The target is 2-C-methyl-D-erythritol 2,4-cyclodiphosphate synthase from Candidatus Tachikawaea gelatinosa.

Target sequence: MIRIGHGIDVHRLSKNKKLILGGVLVPFSKGCVAHSDGDVVLHSLMDALLGAASIGDIGTIFPNTNPIYKNINSRILLKIVFEKIKKIEFFVGNIDITILLERPKLRNYISKMCMNISEDLSCDIKKINIKATTTEELGFIGREEGIFCETNVLIFDKKYFKKK

Starting nanobody, numbered sequentially along the chain: QVQLQESGGGLVQAGGSLRLSCTTSGLTGDILLMSWFRQAPGEEREFVGAILWNSKFSDYADSVKGRFTISRDNAKNTFYLQMNSLKTEDTAVYYCAAIRLDFLLITAELVYWGQGTQVTVSS

All structures and binding outcomes here are computed predictions, not measurements.

## Variant 1: Leu52Ala, Phe103Pro, Ile106Pro

In the starting nanobody, Leu52 of CDR2 rests against target Ile76 and Lys79. In CDR3, Phe103 meets target Lys87, and Ile106 meets Thr60 and Ile61. The variant is predicted to roughly preserve affinity, so the start remains the working design.

Ala52 keeps only Lys79, Pro103 disengages, and Pro106 shifts to Lys87. New contacts elsewhere with target Lys79 and Lys84 may offset the losses.

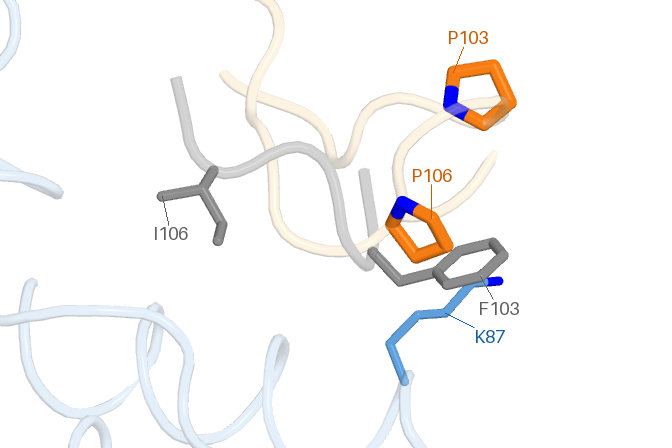
Ile106Pro and Phe103Pro near target Lys87 (blue), with the old binder laid onto the new pose, old side chains gray and new ones orange. These views use one predicted model apiece and draw its polar contacts as dashes; only those that persist from model to model count as bonds in the text.

## Variant 2: Ser35Thr, Asp59Tyr, Leu101Ile

Binder Ser35 in CDR1 grazes target Ile68, Asp59 in CDR2 touches Asn73, and Leu101 in CDR3 spans Glu83, Lys84 and Lys87. These mutations probably impair binding and are dropped.

Thr35 sits closer to Ile68 and Tyr59 adds target Ile72 and Ile76, but Ile101 reaches only Ile80. Binder Leu32 also leaves target Ile80 and Glu83, suggesting that losses along this helix outweigh the gains.

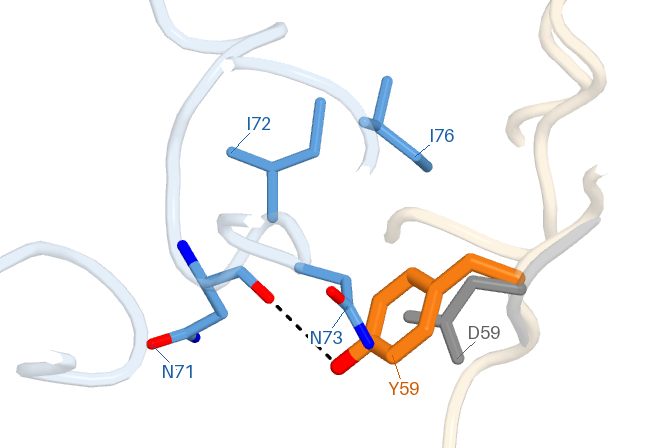
Asp59Tyr beside target Asn71, Ile72, Asn73 and Ile76.

## Variant 3: Ile99Leu, Thr107Ala

In CDR3, Ile99 lies against target Ile68 and Tyr69, while Thr107 has no lasting partner. With both mutations in the sequence, predicted affinity is higher, and this becomes the working design.

Leu99 keeps the same partners, and Ala107 brushes target Ile61 and Lys84. Leucine's branching may fit this hydrophobic patch better, but the contacts hardly explain the gain.

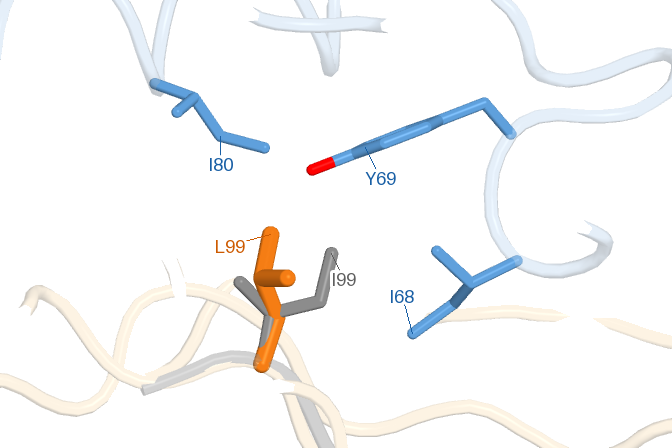
Ile99Leu with target Ile68, Tyr69 and Ile80.

## Variant 4: Asp30Ser, Leu32Arg, Leu99Glu

In CDR1, Asp30 forms a salt bridge with target Lys87 and Leu32 touches Glu83, while binder Leu99 covers Ile68 and Tyr69. On this prediction, the mutations would make binding weaker, and none is kept.

Ser30 loses the bridge and Arg32 stays on Glu83. Glu99 hydrogen-bonds to Tyr69 but leaves Ile68, and binder Leu33 loses target Ile76. A carboxylate on a hydrophobic patch plausibly costs more than its hydrogen bond repays.

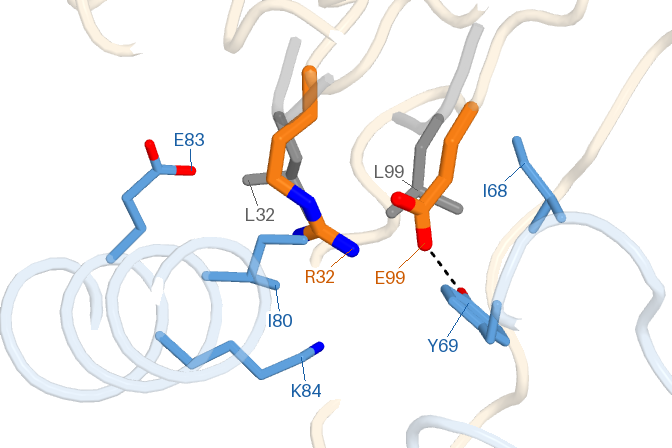
Leu99Glu and Leu32Arg with target Ile68, Tyr69 and Glu83.

## Variant 5: Leu32His, Leu33Glu

These CDR1 leucines contact target Glu83 and Ile76, respectively. For this variant, computed affinity declines sharply, and the working design stands.

No reliable pose emerges, so new contacts cannot be assigned. Placing a charge against nonpolar Ile76 is a likely liability, although His32 may contribute.

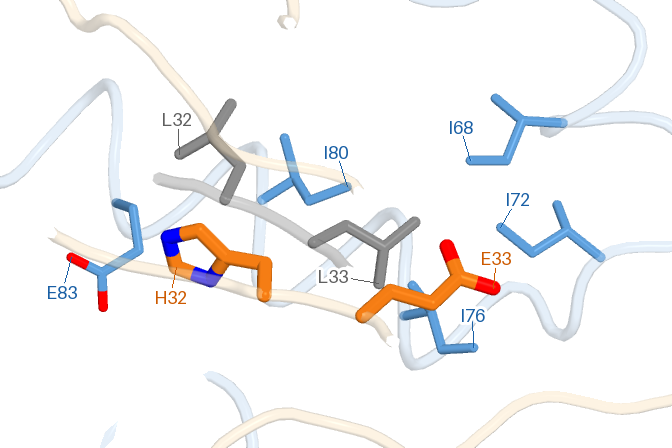
Leu32His and Leu33Glu with target Ile76, Ile80 and Glu83.

## Variant 6: Asp30Tyr, Phe57Gln

Binder Asp30 pairs with target Lys87, and Phe57 of CDR2 lies across Arg75, Ile76 and Lys79. The mutations are expected to weaken the complex greatly and are discarded.

Tyr30 hydrogen-bonds to Lys87, and Gln57 to target Lys79 and Glu119. However, binder positions 57 and 33 both lose Ile76. Exposed hydrogen bonds seem a poor substitute for the ring's hydrophobic cover.

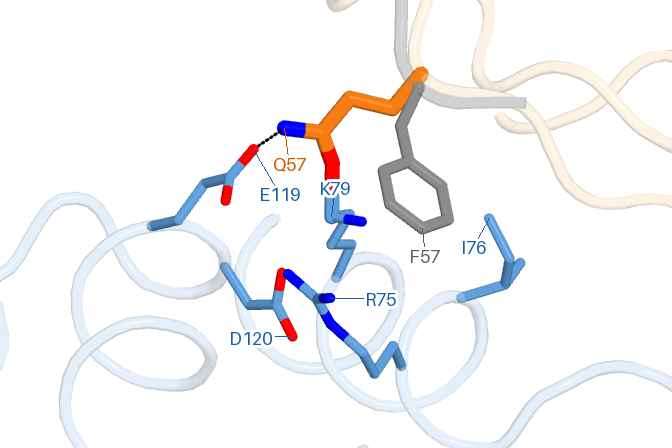
Phe57Gln with target Arg75, Ile76, Lys79 and Glu119.

## Variant 7: Leu33Ile, Glu109Ser

Binder Leu33 touches target Ile76, and Glu109 in CDR3 forms a salt bridge with Lys84. The prediction marks this variant as strongly affinity-lowering, and it is set aside.

Ile33 keeps Ile76 and adds target Ile80, while Ser109 trades the bridge for a hydrogen bond to Tyr69. Serine may be too short to engage Lys84, or position 33 may resist branching near the backbone.

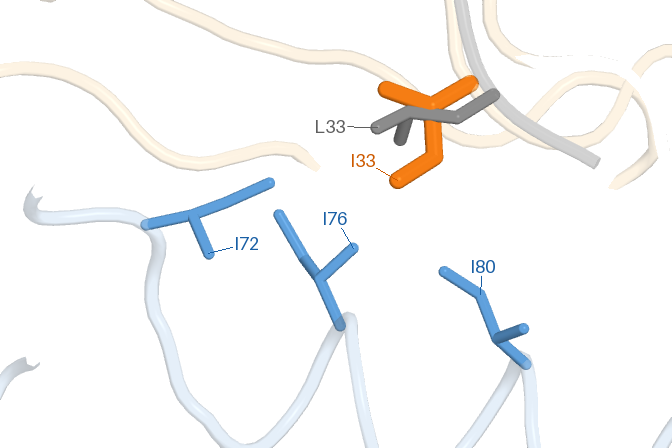
Leu33Ile with target Ile72, Ile76 and Ile80.

## Variant 8: Glu109Leu, Val111Thr

In CDR3, Glu109 pairs with target Lys84 and Val111 rests on Ile68. The two mutations probably improve binding, and both enter the working design.

Leu109 nestles against target Phe62, Ile80 and Lys84. Thr111 retains Ile68 and hydrogen-bonds to target Asn66, while binder Ala107 gains a backbone hydrogen bond to Lys84. Leucine may exploit lysine's long hydrocarbon stem, and threonine adds a hydroxyl within valine's shape.

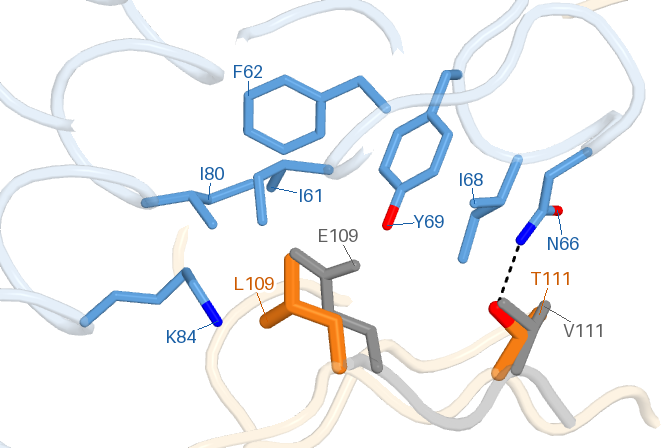
Glu109Leu and Val111Thr with target Phe62, Asn66, Ile68, Ile80 and Lys84.

## Variant 9: Asp30Arg, Asn54Phe, Leu101Asp

Binder Asp30 bridges to target Lys87, Asn54 in CDR2 has no stable contact, and Leu101 touches Glu83. Once these mutations are in place, modelled affinity is higher, and all are carried forward.

Arg30 disengages, so the old bridge appears dispensable. Phe54 covers target Lys79, Ile80 and Glu83, Asp101 forms a salt bridge with Lys84, and binder Ile106 gains target Ile55 and Lys87. Both aromatic burial and charge pairing may help, but neither is tested alone.

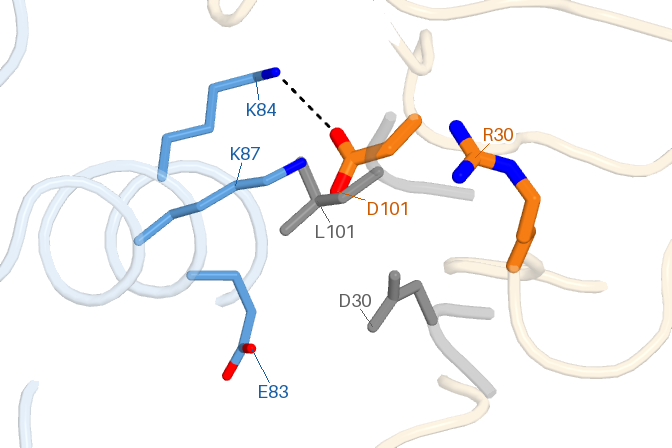
Leu101Asp and Asp30Arg with target Glu83, Lys84 and Lys87.

## Variant 10: Trp53Ala, Ile106Pro

Trp53 of CDR2 makes no persistent contact. Binder Ile106 touches target Ile55, Lys87 and Ile88, with a backbone hydrogen bond to Lys84. On this prediction, binding would be little different, and the working design is retained.

Ala53 likewise has no partner, and Pro106 keeps only the hydrogen bond. Neither original side chain seems essential.

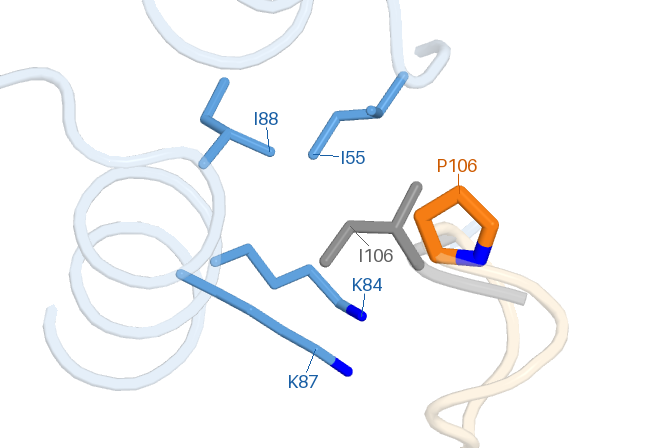
Ile106Pro with target Ile55, Lys84, Lys87 and Ile88.

## Variant 11: Leu99Tyr, Asp101Ile

Binder Leu99 leans on target Tyr69, and Asp101 pairs with Lys84. Predicted affinity falls steeply for this variant, which is not kept.

The pose is too uncertain to interpret. Tyrosine may be too bulky at position 99, and isoleucine cannot form the salt bridge.

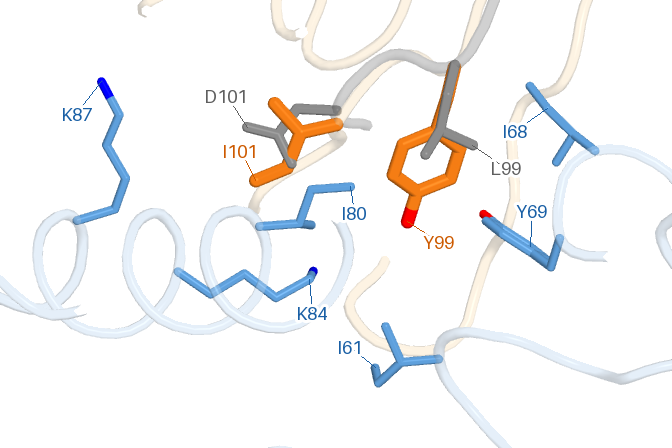
Leu99Tyr and Asp101Ile with target Ile68, Tyr69 and Lys84.

## Variant 12: Leu52Arg, Asp102Gly

Binder Leu52 sits against target Ile76, Lys79 and Ile80, while Asp102 of CDR3 skims Lys87. These mutations are expected to weaken the complex severely and are left behind.

Gly102 still skims Lys87. Arg52 keeps Lys79 and forms a salt bridge with target Glu83, but leaves both isoleucines, and binder Phe54 loses its contacts. The long, charged side chain probably disrupts this hydrophobic cluster.

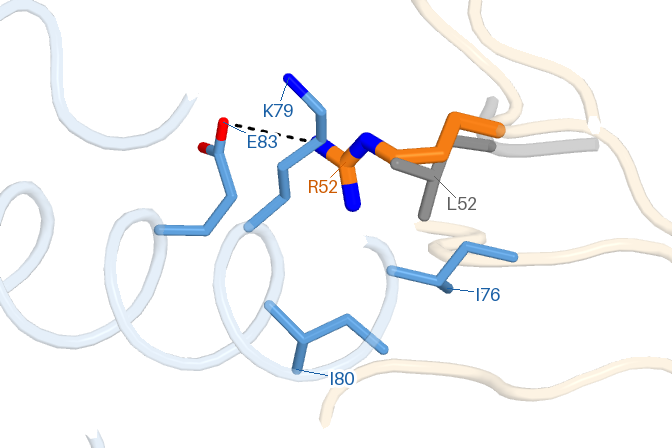
Leu52Arg with target Ile76, Lys79, Ile80 and Glu83.

## Variant 13: Ala107Gly, Ala108Asn, Leu109Met

Along CDR3, Ala107 meets target Ile55, Ala108 grazes Lys84, and Leu109 contacts Phe62 and Lys84. The variant is modelled as roughly affinity-preserving and is not adopted.

Gly107 and Asn108 make only glancing contacts. Met109 keeps leucine's partners and adds target Ile61, suggesting that another sizeable nonpolar side chain can serve here.

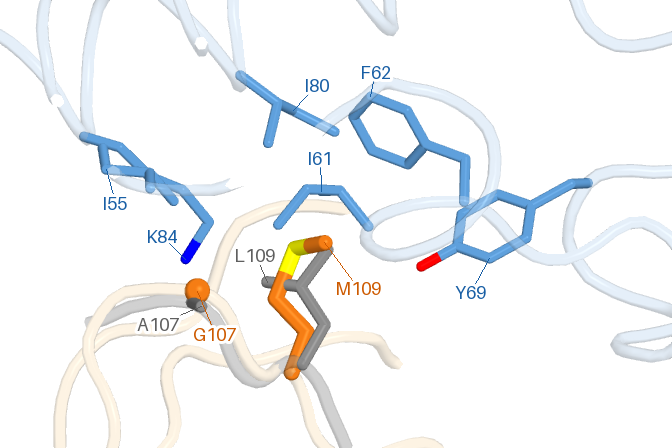
Leu109Met and Ala107Gly with target Ile55, Ile61, Phe62 and Lys84.

## Variant 14: Phe54Arg, Ile106Arg

Binder Phe54 covers target Lys79, Ile80 and Glu83, while Ile106 engages Ile55, Lys84, Lys87 and Ile88. The pair probably makes little difference to binding, and the working design stays.

Arg54 forms a salt bridge with Glu83, and Arg106 touches Ile55 and hydrogen-bonds to the backbone of target Ser54. Binder Asp101 and Leu109 lose Lys84, but Leu105 gains a backbone hydrogen bond to it. The new polar contacts may balance those lost.

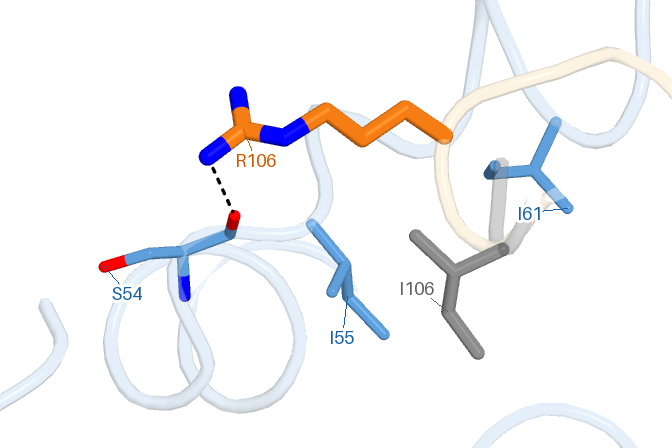
Ile106Arg near target Ser54, Ile55 and Ile61, with the old binder laid onto the new pose.

## Variant 15: Phe54Tyr, Ala97Leu

Binder Phe54 spans target Lys79, Ile80 and Glu83, and Ala97 of CDR3 touches Ile68. With these mutations present, predicted affinity is lower, and neither is retained.

Tyr54 holds only Glu83, while Leu97 stays on Ile68. Binder Leu33, Leu52 and Leu99 lose target Ile76, Ile80 and Tyr69, respectively. The added hydroxyl or the extra bulk at 97 may unseat these neighbours.

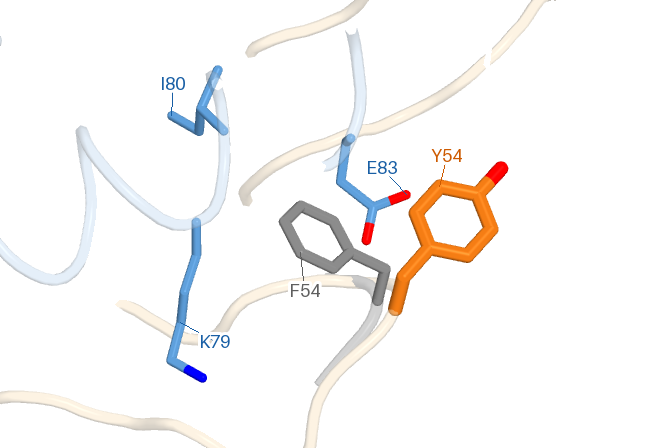
Phe54Tyr with target Lys79, Ile80 and Glu83.

## What the target favors

The best design combines variants 3, 8 and 9 and is predicted to bind far better than the start.

Final sequence: QVQLQESGGGLVQAGGSLRLSCTTSGLTGRILLMSWFRQAPGEEREFVGAILWFSKFSDYADSVKGRFTISRDNAKNTFYLQMNSLKTEDTAVYYCAALRDDFLLIAALLTYWGQGTQVTVSS

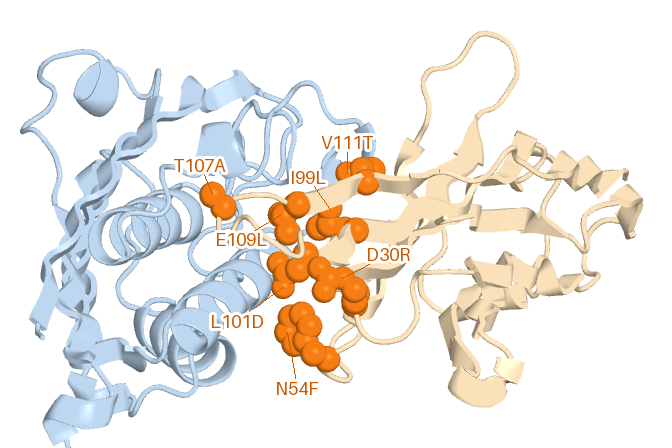
The final complex, with the target pale blue, the binder pale orange and side chains that differ from the start as orange spheres.

The predictions favor hydrophobic cover over two target patches. Binder Leu33, Leu52, Phe54 and Phe57 cover the helix bearing Ile76 and Ile80. Binder Phe37, Ala97, Leu99, Thr111 and Trp113 surround Pro67, Ile68 and Tyr69, with the threonine also hydrogen-bonding to Asn66. Nearby, target Phe62 and Lys84 suit leucine or methionine at binder position 109.

Target Lys84 also accepts a salt bridge from Asp101, though that bridge appears replaceable. Binder Glu44 and Asp62 pair with target Lys70 and Lys18, but their importance is untested. Binder positions 53 and 106 appear tolerant, and 54 can accommodate arginine.

Although every variant combines mutations, the predictions argue against charge at binder positions 33, 52 and 99, and against glutamine at 57 or serine at 109. They also suggest caution with isoleucine at 33 or 101, tyrosine at 54, and added bulk at 97 or 99. Above all, they disfavor gaining a polar contact at the price of uncovering target Ile76.